# Mutating a minibinder against a YdhG-like protein

The target, a YdhG-like domain-containing protein from Sphingobacteriaceae: MDKTNRWIEELDLLTQIIQEFPLEQTTKWGGPVFTYQNKNILSFAGFKNHFALWFFNGSHLTDPYQVLRATQGEKTKNLRQWRFTDRSEINSKQIAEYITEAIEVEKKGLKTVPGKKEYIPIPPSLSDQLDNDNVLKHAFEKLSPAKQNEYNEYIAEAKQSKTQATRIEKIIPNILQGYSLHEQYKKPKKV

The starting 64-residue minibinder: SLKDRPLTAQEIFMAGFEVYKLPPEEAKEYLKNYSDENVLDILKMVKDIDPDFEKEVVKALRQN

Predicted complex (target, then binder):
């Protein structure tokens, strides 16, 4: 993922360092994304005048070498980048320390997410609806745990039972089609 | 298509990189798929990546 082709060898070195870790390499957004249990941990890219490692939860890293830069914006407040302008700046020992910590941060998040569990149980109102509609129940059970949790949270956010009932009616078509809460038909991206 | 809801950090990262891969006029067309508020967040990411390129995209957006 290097528009300039300037950083090919440097990005290959980053890949070699990252491959020593229990991360799954995927391709998202036209470049490599490294995940732990389906959670994005890091990525990298080459740009005109630099290449960078990106840590999706980088704000939680201790940053002992003070190399991480924040990205502007409230919605990207946890995103951090480590910029490089030369191959000699690639220190595999230091990079390995950051990757190790990034994985540990995600492990703690999976076990001890403050204020809520990773996934919540099905709200009683939704559970009652599923128990009275076997077609809907089957469709809901085929959804991934993450998609199920999106629906569970959406229903549970409503404080009034009438509002929960309205939300349940709204999500039925998406559930029956196997979609997540906000998912619609997606068109293929053009070349 | 993406909805008008506020983008997540991962979606802003993705869209910023998609814009960076495109010539400015094609980046303009790509950005039409987002709300004005989401475009502002995406352009902050593009500016962080390459401020000169971000200026070119903004110039293209200002042309009708």
């Amino acid at each position: 993922m290097d528009k300039t082709n300037r950083w090919i060898e440097e990005l290959d070195l980053l890949t070699q360092i990252i491959q020593e870790f229990p991360l799954e390499q995927t391709t998202k957004w036209g470049g490599p994304v490294f995940t732990y249990q389906n959670k994005n941990i890091l990525s990298f890219a080459g740009f005109k005048n630099h290449f960078a490692l990106w840590f999706f939860n980088g704000s939680h890293l201790t940053d002992p070498y003070q190399v991480l830069r924040a990205t502007q914006g409230e919605k990207t407040k946890n995103l951090r980048q480590w910029r490089f302008t030369d191959r000699s700046e690639i220190n595999s020992k230091q990079i390995a320390e950051y990757i190790t910590e990034a994985i540990e941060v995600e492990k703690k998040g999976l076990k001890t997410v403050p204020g809520k569990k990773e996934y919540i149980p099905i709200p009683p109102s939704l559970s009652d609806q599923l128990d009275n509609d076997n077609v809907l129940k089957h469709a809901f059970e085929k959804l991934s745990p993450a998609k199920q949790n999106e629906y569970n949270e959406y229903i549970a956010e409503a404080k009034q039972s009438k509002t929960q009932a309205t939300r349940i009616e709204k999500i039925i078509p998406n559930i029956l089609q196997g979609y997540s809460l906000h998912e619609q038909y997606k068109k293929p991206k053009k070349v | 298509s993406l909805k008008d809801r506020p983008l997540t950090a991962q979606e802003i990262f993705m869209a910023g990189f998609e814009v960076y891969k495109l010539p400015p006029e094609e980046a303009k067309e790509y950005l039409k798929n987002y709300s004005d508020e989401n475009v502002l967040d995406i352009l902050k990411m593009v500016k962080d990546i390459d401020p000169d390129f971000e200026k070119e995209v903004v110039k293209a957006l200002r042309q009708n």

The site spans target strands bearing W54, Q81 and R83, and loops bearing K3, W29, F47, K75 and T76. The binder meets it mainly with helices 1 and 3. All structures and changes in binding described here come from computation, not experiment.

## A9->R

Q: What happens when A9 in the binder's helix 1 becomes arginine?

A: The mutation is expected to hurt badly. Alanine rests against target T76, whereas the arginine variant cannot be placed reliably on the target. A long, charged side chain may simply not fit.

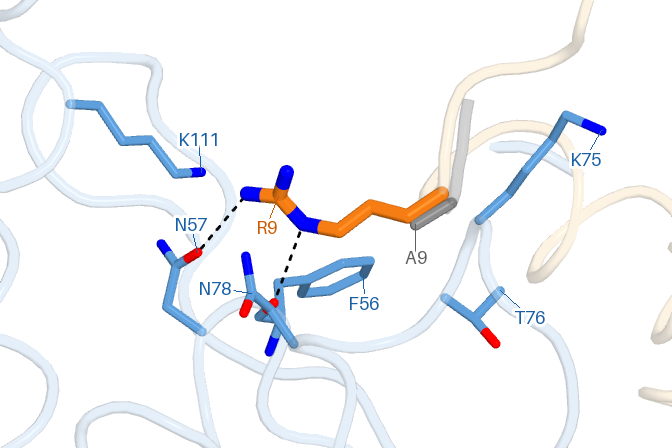
A9->R near target K75, T76 and N78, with the old side chain gray, the new one orange and target residues blue. In every panel, a dashed line is a polar contact in that particular model; the text goes by what most predictions agree on, which may be fewer bonds.

## K3->S

Q: Does serine in place of the binder's K3 matter?

A: Little change is expected. Neither side chain keeps a contact with the target from this loop, although binder F13 loses its packing against target W29.

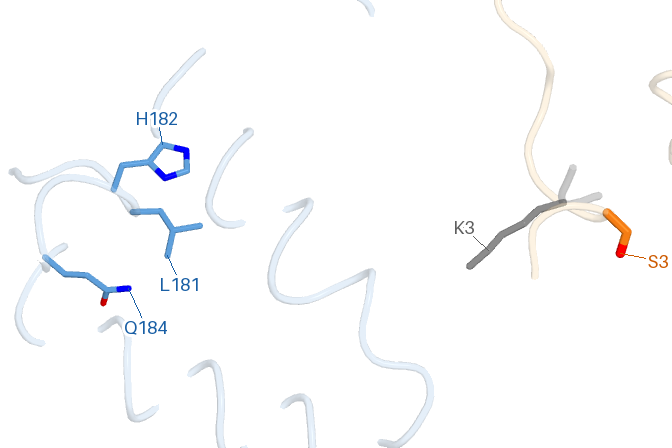
K3->S with target L181, H182 and Q184.

## F13->R

Q: How does arginine compare with F13 in binder helix 1?

A: Predicted binding is about level. Phenylalanine nestles among target W29, W54, F56 and L79. Arginine, in a different binder pose, lies against W29 and G31 and hydrogen bonds to S43 and the backbone of K28, G31, P32 and F44. These polar contacts may offset the lost packing. F13 stays.

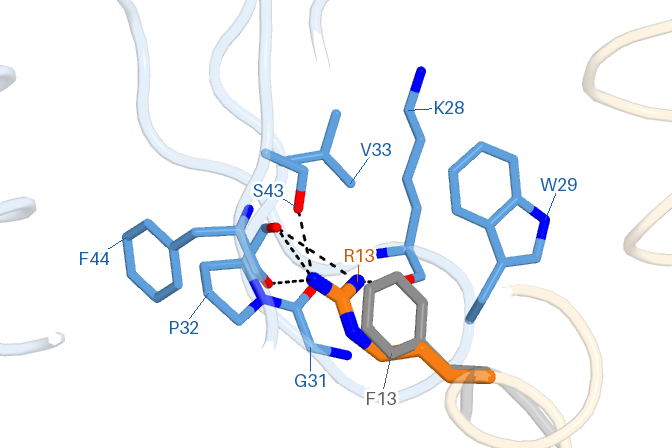
F13->R near target W29, G31 and S43, with the old binder overlaid on the new pose.

## M14->G

Q: What does removing the side chain of binder M14 do?

A: It is expected to help, and this variant becomes the running best. Methionine presses on target W29 from helix 1, while glycine only grazes it, perhaps leaving the bulky ring more room. Helix 3 contacts also shift, with binder D48 losing its salt bridge to target R83, so the cause may not be purely local.

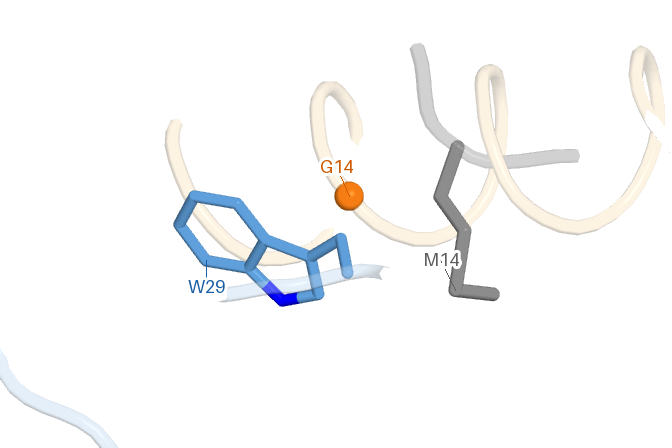
M14->G beside target W29.

## I49->F

Q: How does phenylalanine fare in place of I49 in binder helix 3?

A: I49->F is expected to help, and joins G14 in the running best. Both side chains contact target F47 and W54, but a broad ring plausibly fits these aromatics better. Binder Y20 also gains a hydrogen bond to the backbone of target K48.

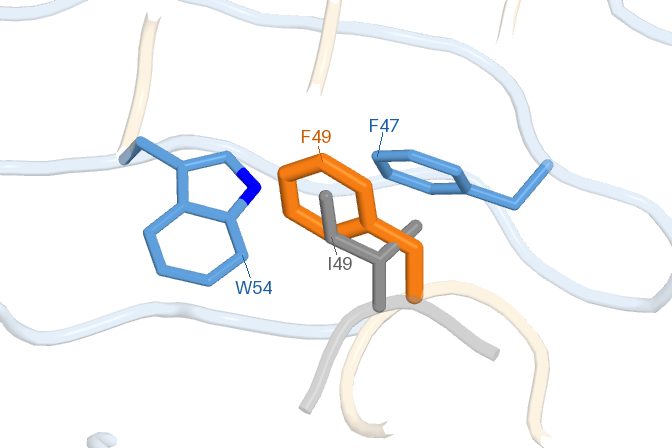
I49->F with target F47 and W54.

## D36->K

Q: What if the binder's charge is reversed with D36->K?

A: The swap is expected neither to help nor to hurt. This helix 3 position has no lasting target contact with either charge, and D36 is kept.

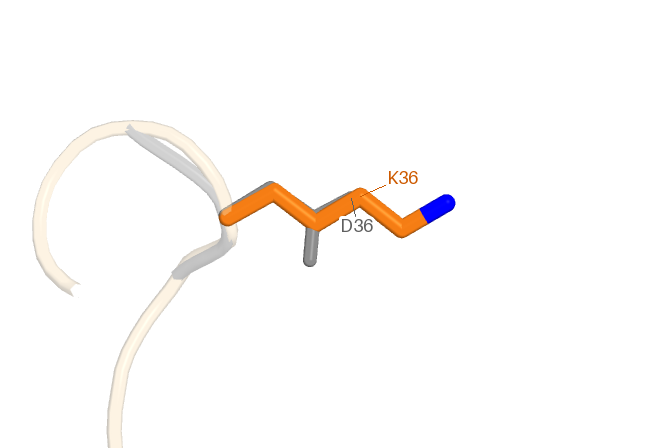
D36->K, with the old binder overlaid on the new pose and no target residue close enough to draw.

## Y20->W

Q: Does enlarging binder Y20 to tryptophan change anything?

A: Binding is predicted to stay much the same. Both helix 1 residues lean on target K3 and F47 and hydrogen bond to K3 through their backbone. Tryptophan adds packing with T4 but gives up the bond to the K48 backbone, possibly an even trade. Y20 remains.

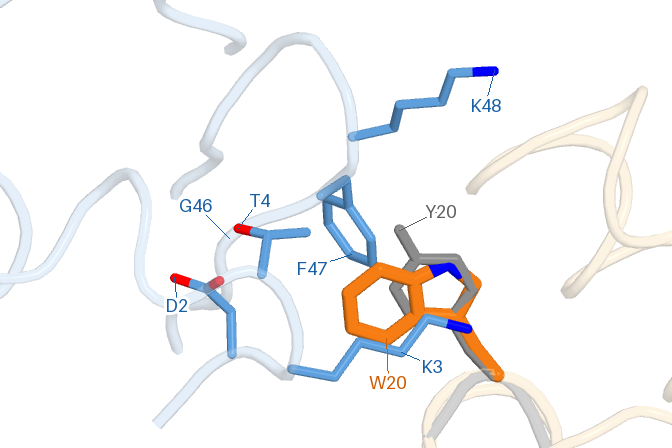
Y20->W near target K3, T4, F47 and K48, with the old binder overlaid on the new pose.

## G14->Y

Q: What about tyrosine in place of binder G14?

A: This is expected to hurt. Tyrosine reaches target W29, V33 and F56, where glycine hardly meets W29. Since methionine also trails glycine, bulk here seems to cost more than its contacts return.

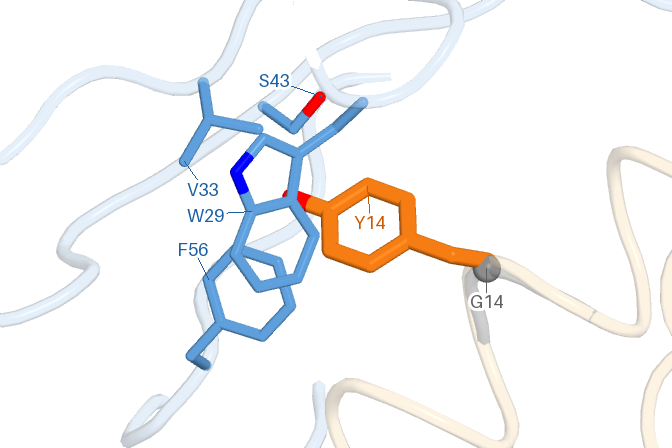
G14->Y near target W29, V33 and F56, with the old binder overlaid on the new pose.

## I12->T

Q: How does the binder respond to I12->T in helix 1?

A: Threonine is expected to hurt. Isoleucine lies against target K75 and T76, and its smaller, more polar replacement holds neither. That loop probably benefits from a nonpolar surface to rest on.

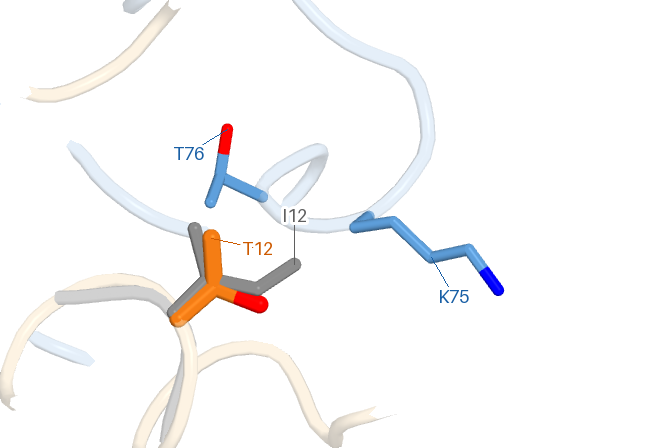
I12->T near target K75 and T76, with the old binder overlaid on the new pose.

## F53->P

Q: What does proline do in place of F53 in binder helix 4?

A: It is expected to hurt. Both residues only brush target K3, so the contacts offer no explanation. Losing the ring may weaken the binder's own packing, and proline can also distort a helix.

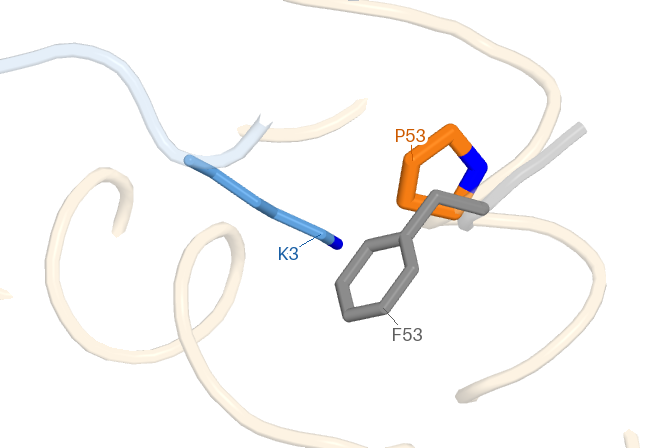
F53->P beside target K3.

## L7->Q

Q: What follows from L7->Q in the binder loop before helix 1?

A: The change is expected to hurt. Either residue just skims target K75, but binder D41 loses its salt bridge to that lysine while binder N38 gains a hydrogen bond to it. The effect may therefore be indirect.

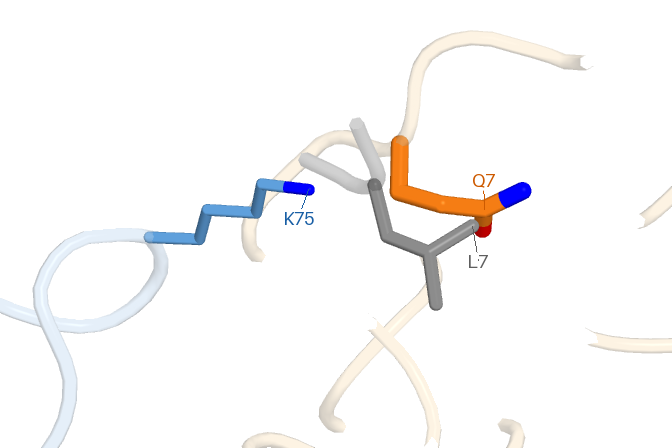
L7->Q near target K75, with the old binder overlaid on the new pose.

## F53->D

Q: How does aspartate compare with binder F53?

A: F53->D is expected to hurt, even though a glancing contact with target K3 becomes a salt bridge. Together with the proline variant, this suggests that phenylalanine supports the binder's fold in a way the new charge pair cannot repay.

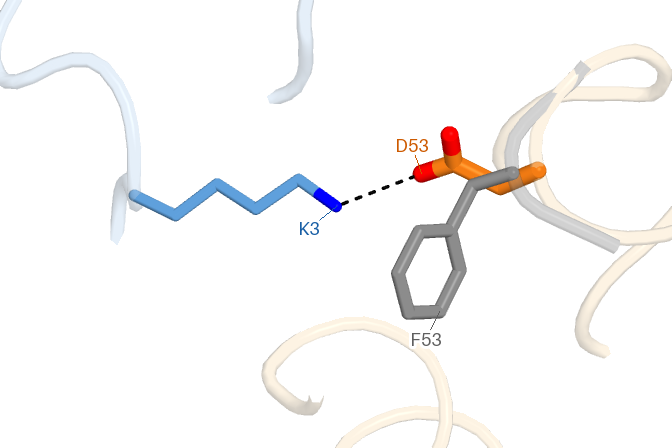
F53->D beside target K3.

## D41->T

Q: What if D41 in binder helix 3 becomes threonine?

A: That is expected to hurt. Aspartate sits against target K75 and forms a salt bridge with it, while neutral threonine makes no stable target contact. The missing charge pair is the likely cause, though helix 1 loses contacts too.

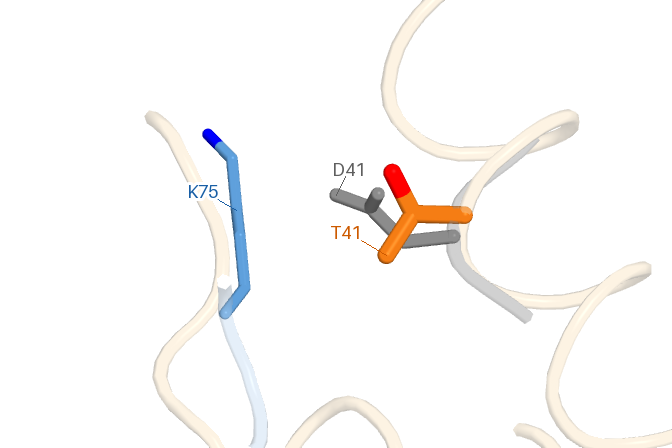
D41->T with target K75.

## K21->I

Q: What is the effect of K21->I in binder helix 1?

A: It is expected to hurt a great deal. Lysine donates a hydrogen bond to the backbone of target W29. Isoleucine's side chain cannot, and it scarcely reaches target M1 and K3. The lost bond may contribute, but hardly explains so large an effect.

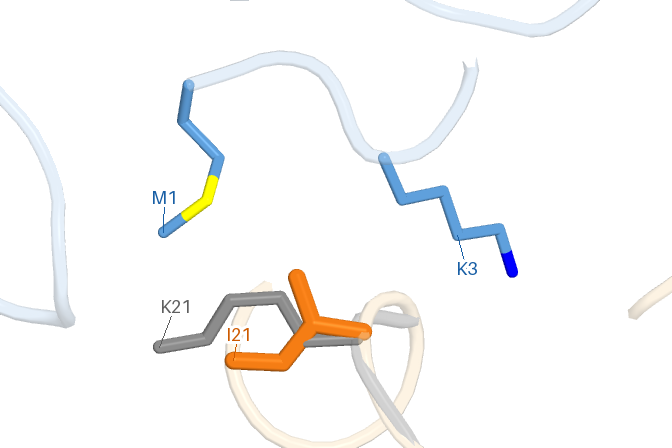
K21->I near target M1 and K3, with the old binder overlaid on the new pose.

## F49->M

Q: How does methionine do in place of binder F49?

A: The substitution is expected to hurt. Phenylalanine spans target F47 and W54, while methionine keeps only F47. With isoleucine also behind phenylalanine, this patch appears to prefer an aromatic partner.

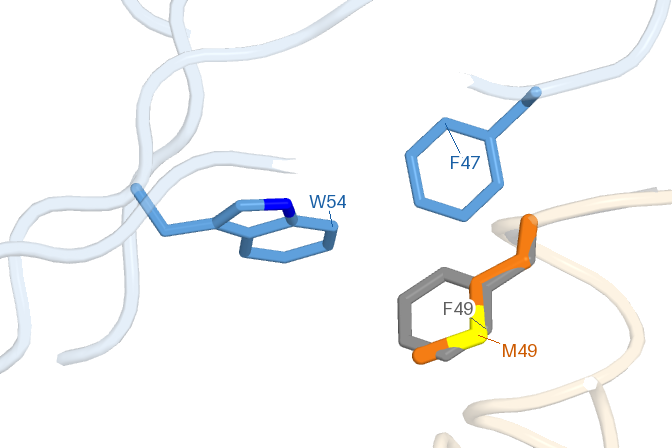
F49->M with target F47 and W54.

## D48->M

Q: What comes of D48->M in binder helix 3?

A: Methionine here is expected to hurt. In the running best, D48 again forms a salt bridge with target R83 and hydrogen bonds to Q81. Methionine loses both, keeping the packing against T71 and its backbone bond to R83. The carboxylate seems to be what counts.

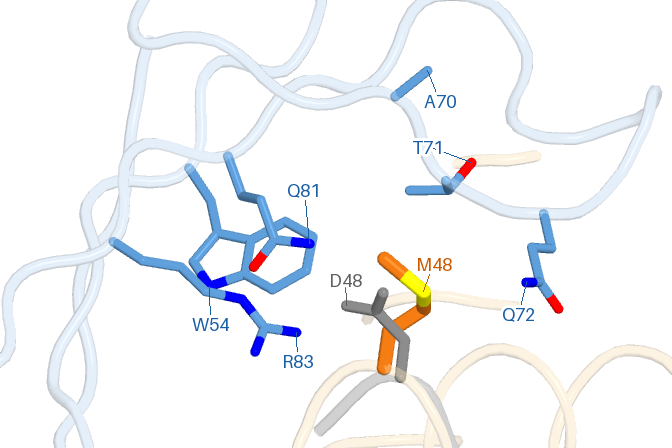
D48->M with target T71, Q81 and R83.

## F17->M

Q: What happens when F17 in binder helix 1 becomes methionine?

A: F17->M is expected to help, and is carried into the running best. Both residues contact target M1, A45 and F47, so new partners do not explain the gain. A flexible chain may settle among them more easily than a rigid ring.

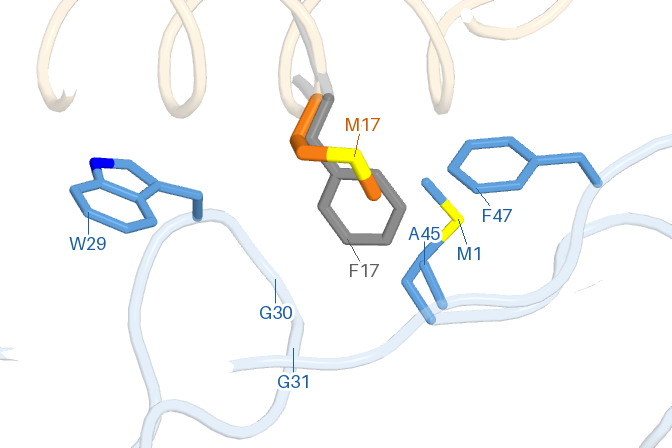
F17->M with target M1, A45 and F47.

## M14->G, I49->F and F17->M together

The best design overall carries these mutations and is predicted to bind far better than the start, with a confidently modelled interface.

Its sequence: SLKDRPLTAQEIFGAGMEVYKLPPEEAKEYLKNYSDENVLDILKMVKDFDPDFEKEVVKALRQN

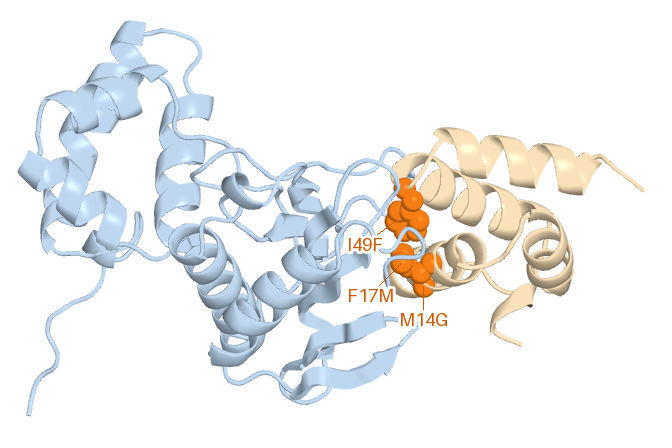
The final complex, with the target pale blue, the binder pale orange and the changes M14->G, F17->M and I49->F as orange spheres.

## What this target wants from a binder

The predictions favor a nonpolar center with well-matched shapes: an aromatic ring at binder position 49 against target F47 and W54, methionine at 17 beside A45 and F47, and isoleucine at 12 against K75 and T76. Small residues are preferred at binder positions 9 and 14. Binder F13 and Y20 add aromatic packing, though arginine at 13, in another pose, and tryptophan at 20 do about as well.

Around that center, they favor acidic binder residues at 41 and 48, facing target K75 and R83. Binder L7, K21 and F53 are worth keeping despite their modest target contacts. The changes to avoid are those expected to hurt: bulk at 9 or 14, loss of the ring at 49, a small polar residue at 12, and neutral replacements for the charges at 21, 41 and 48.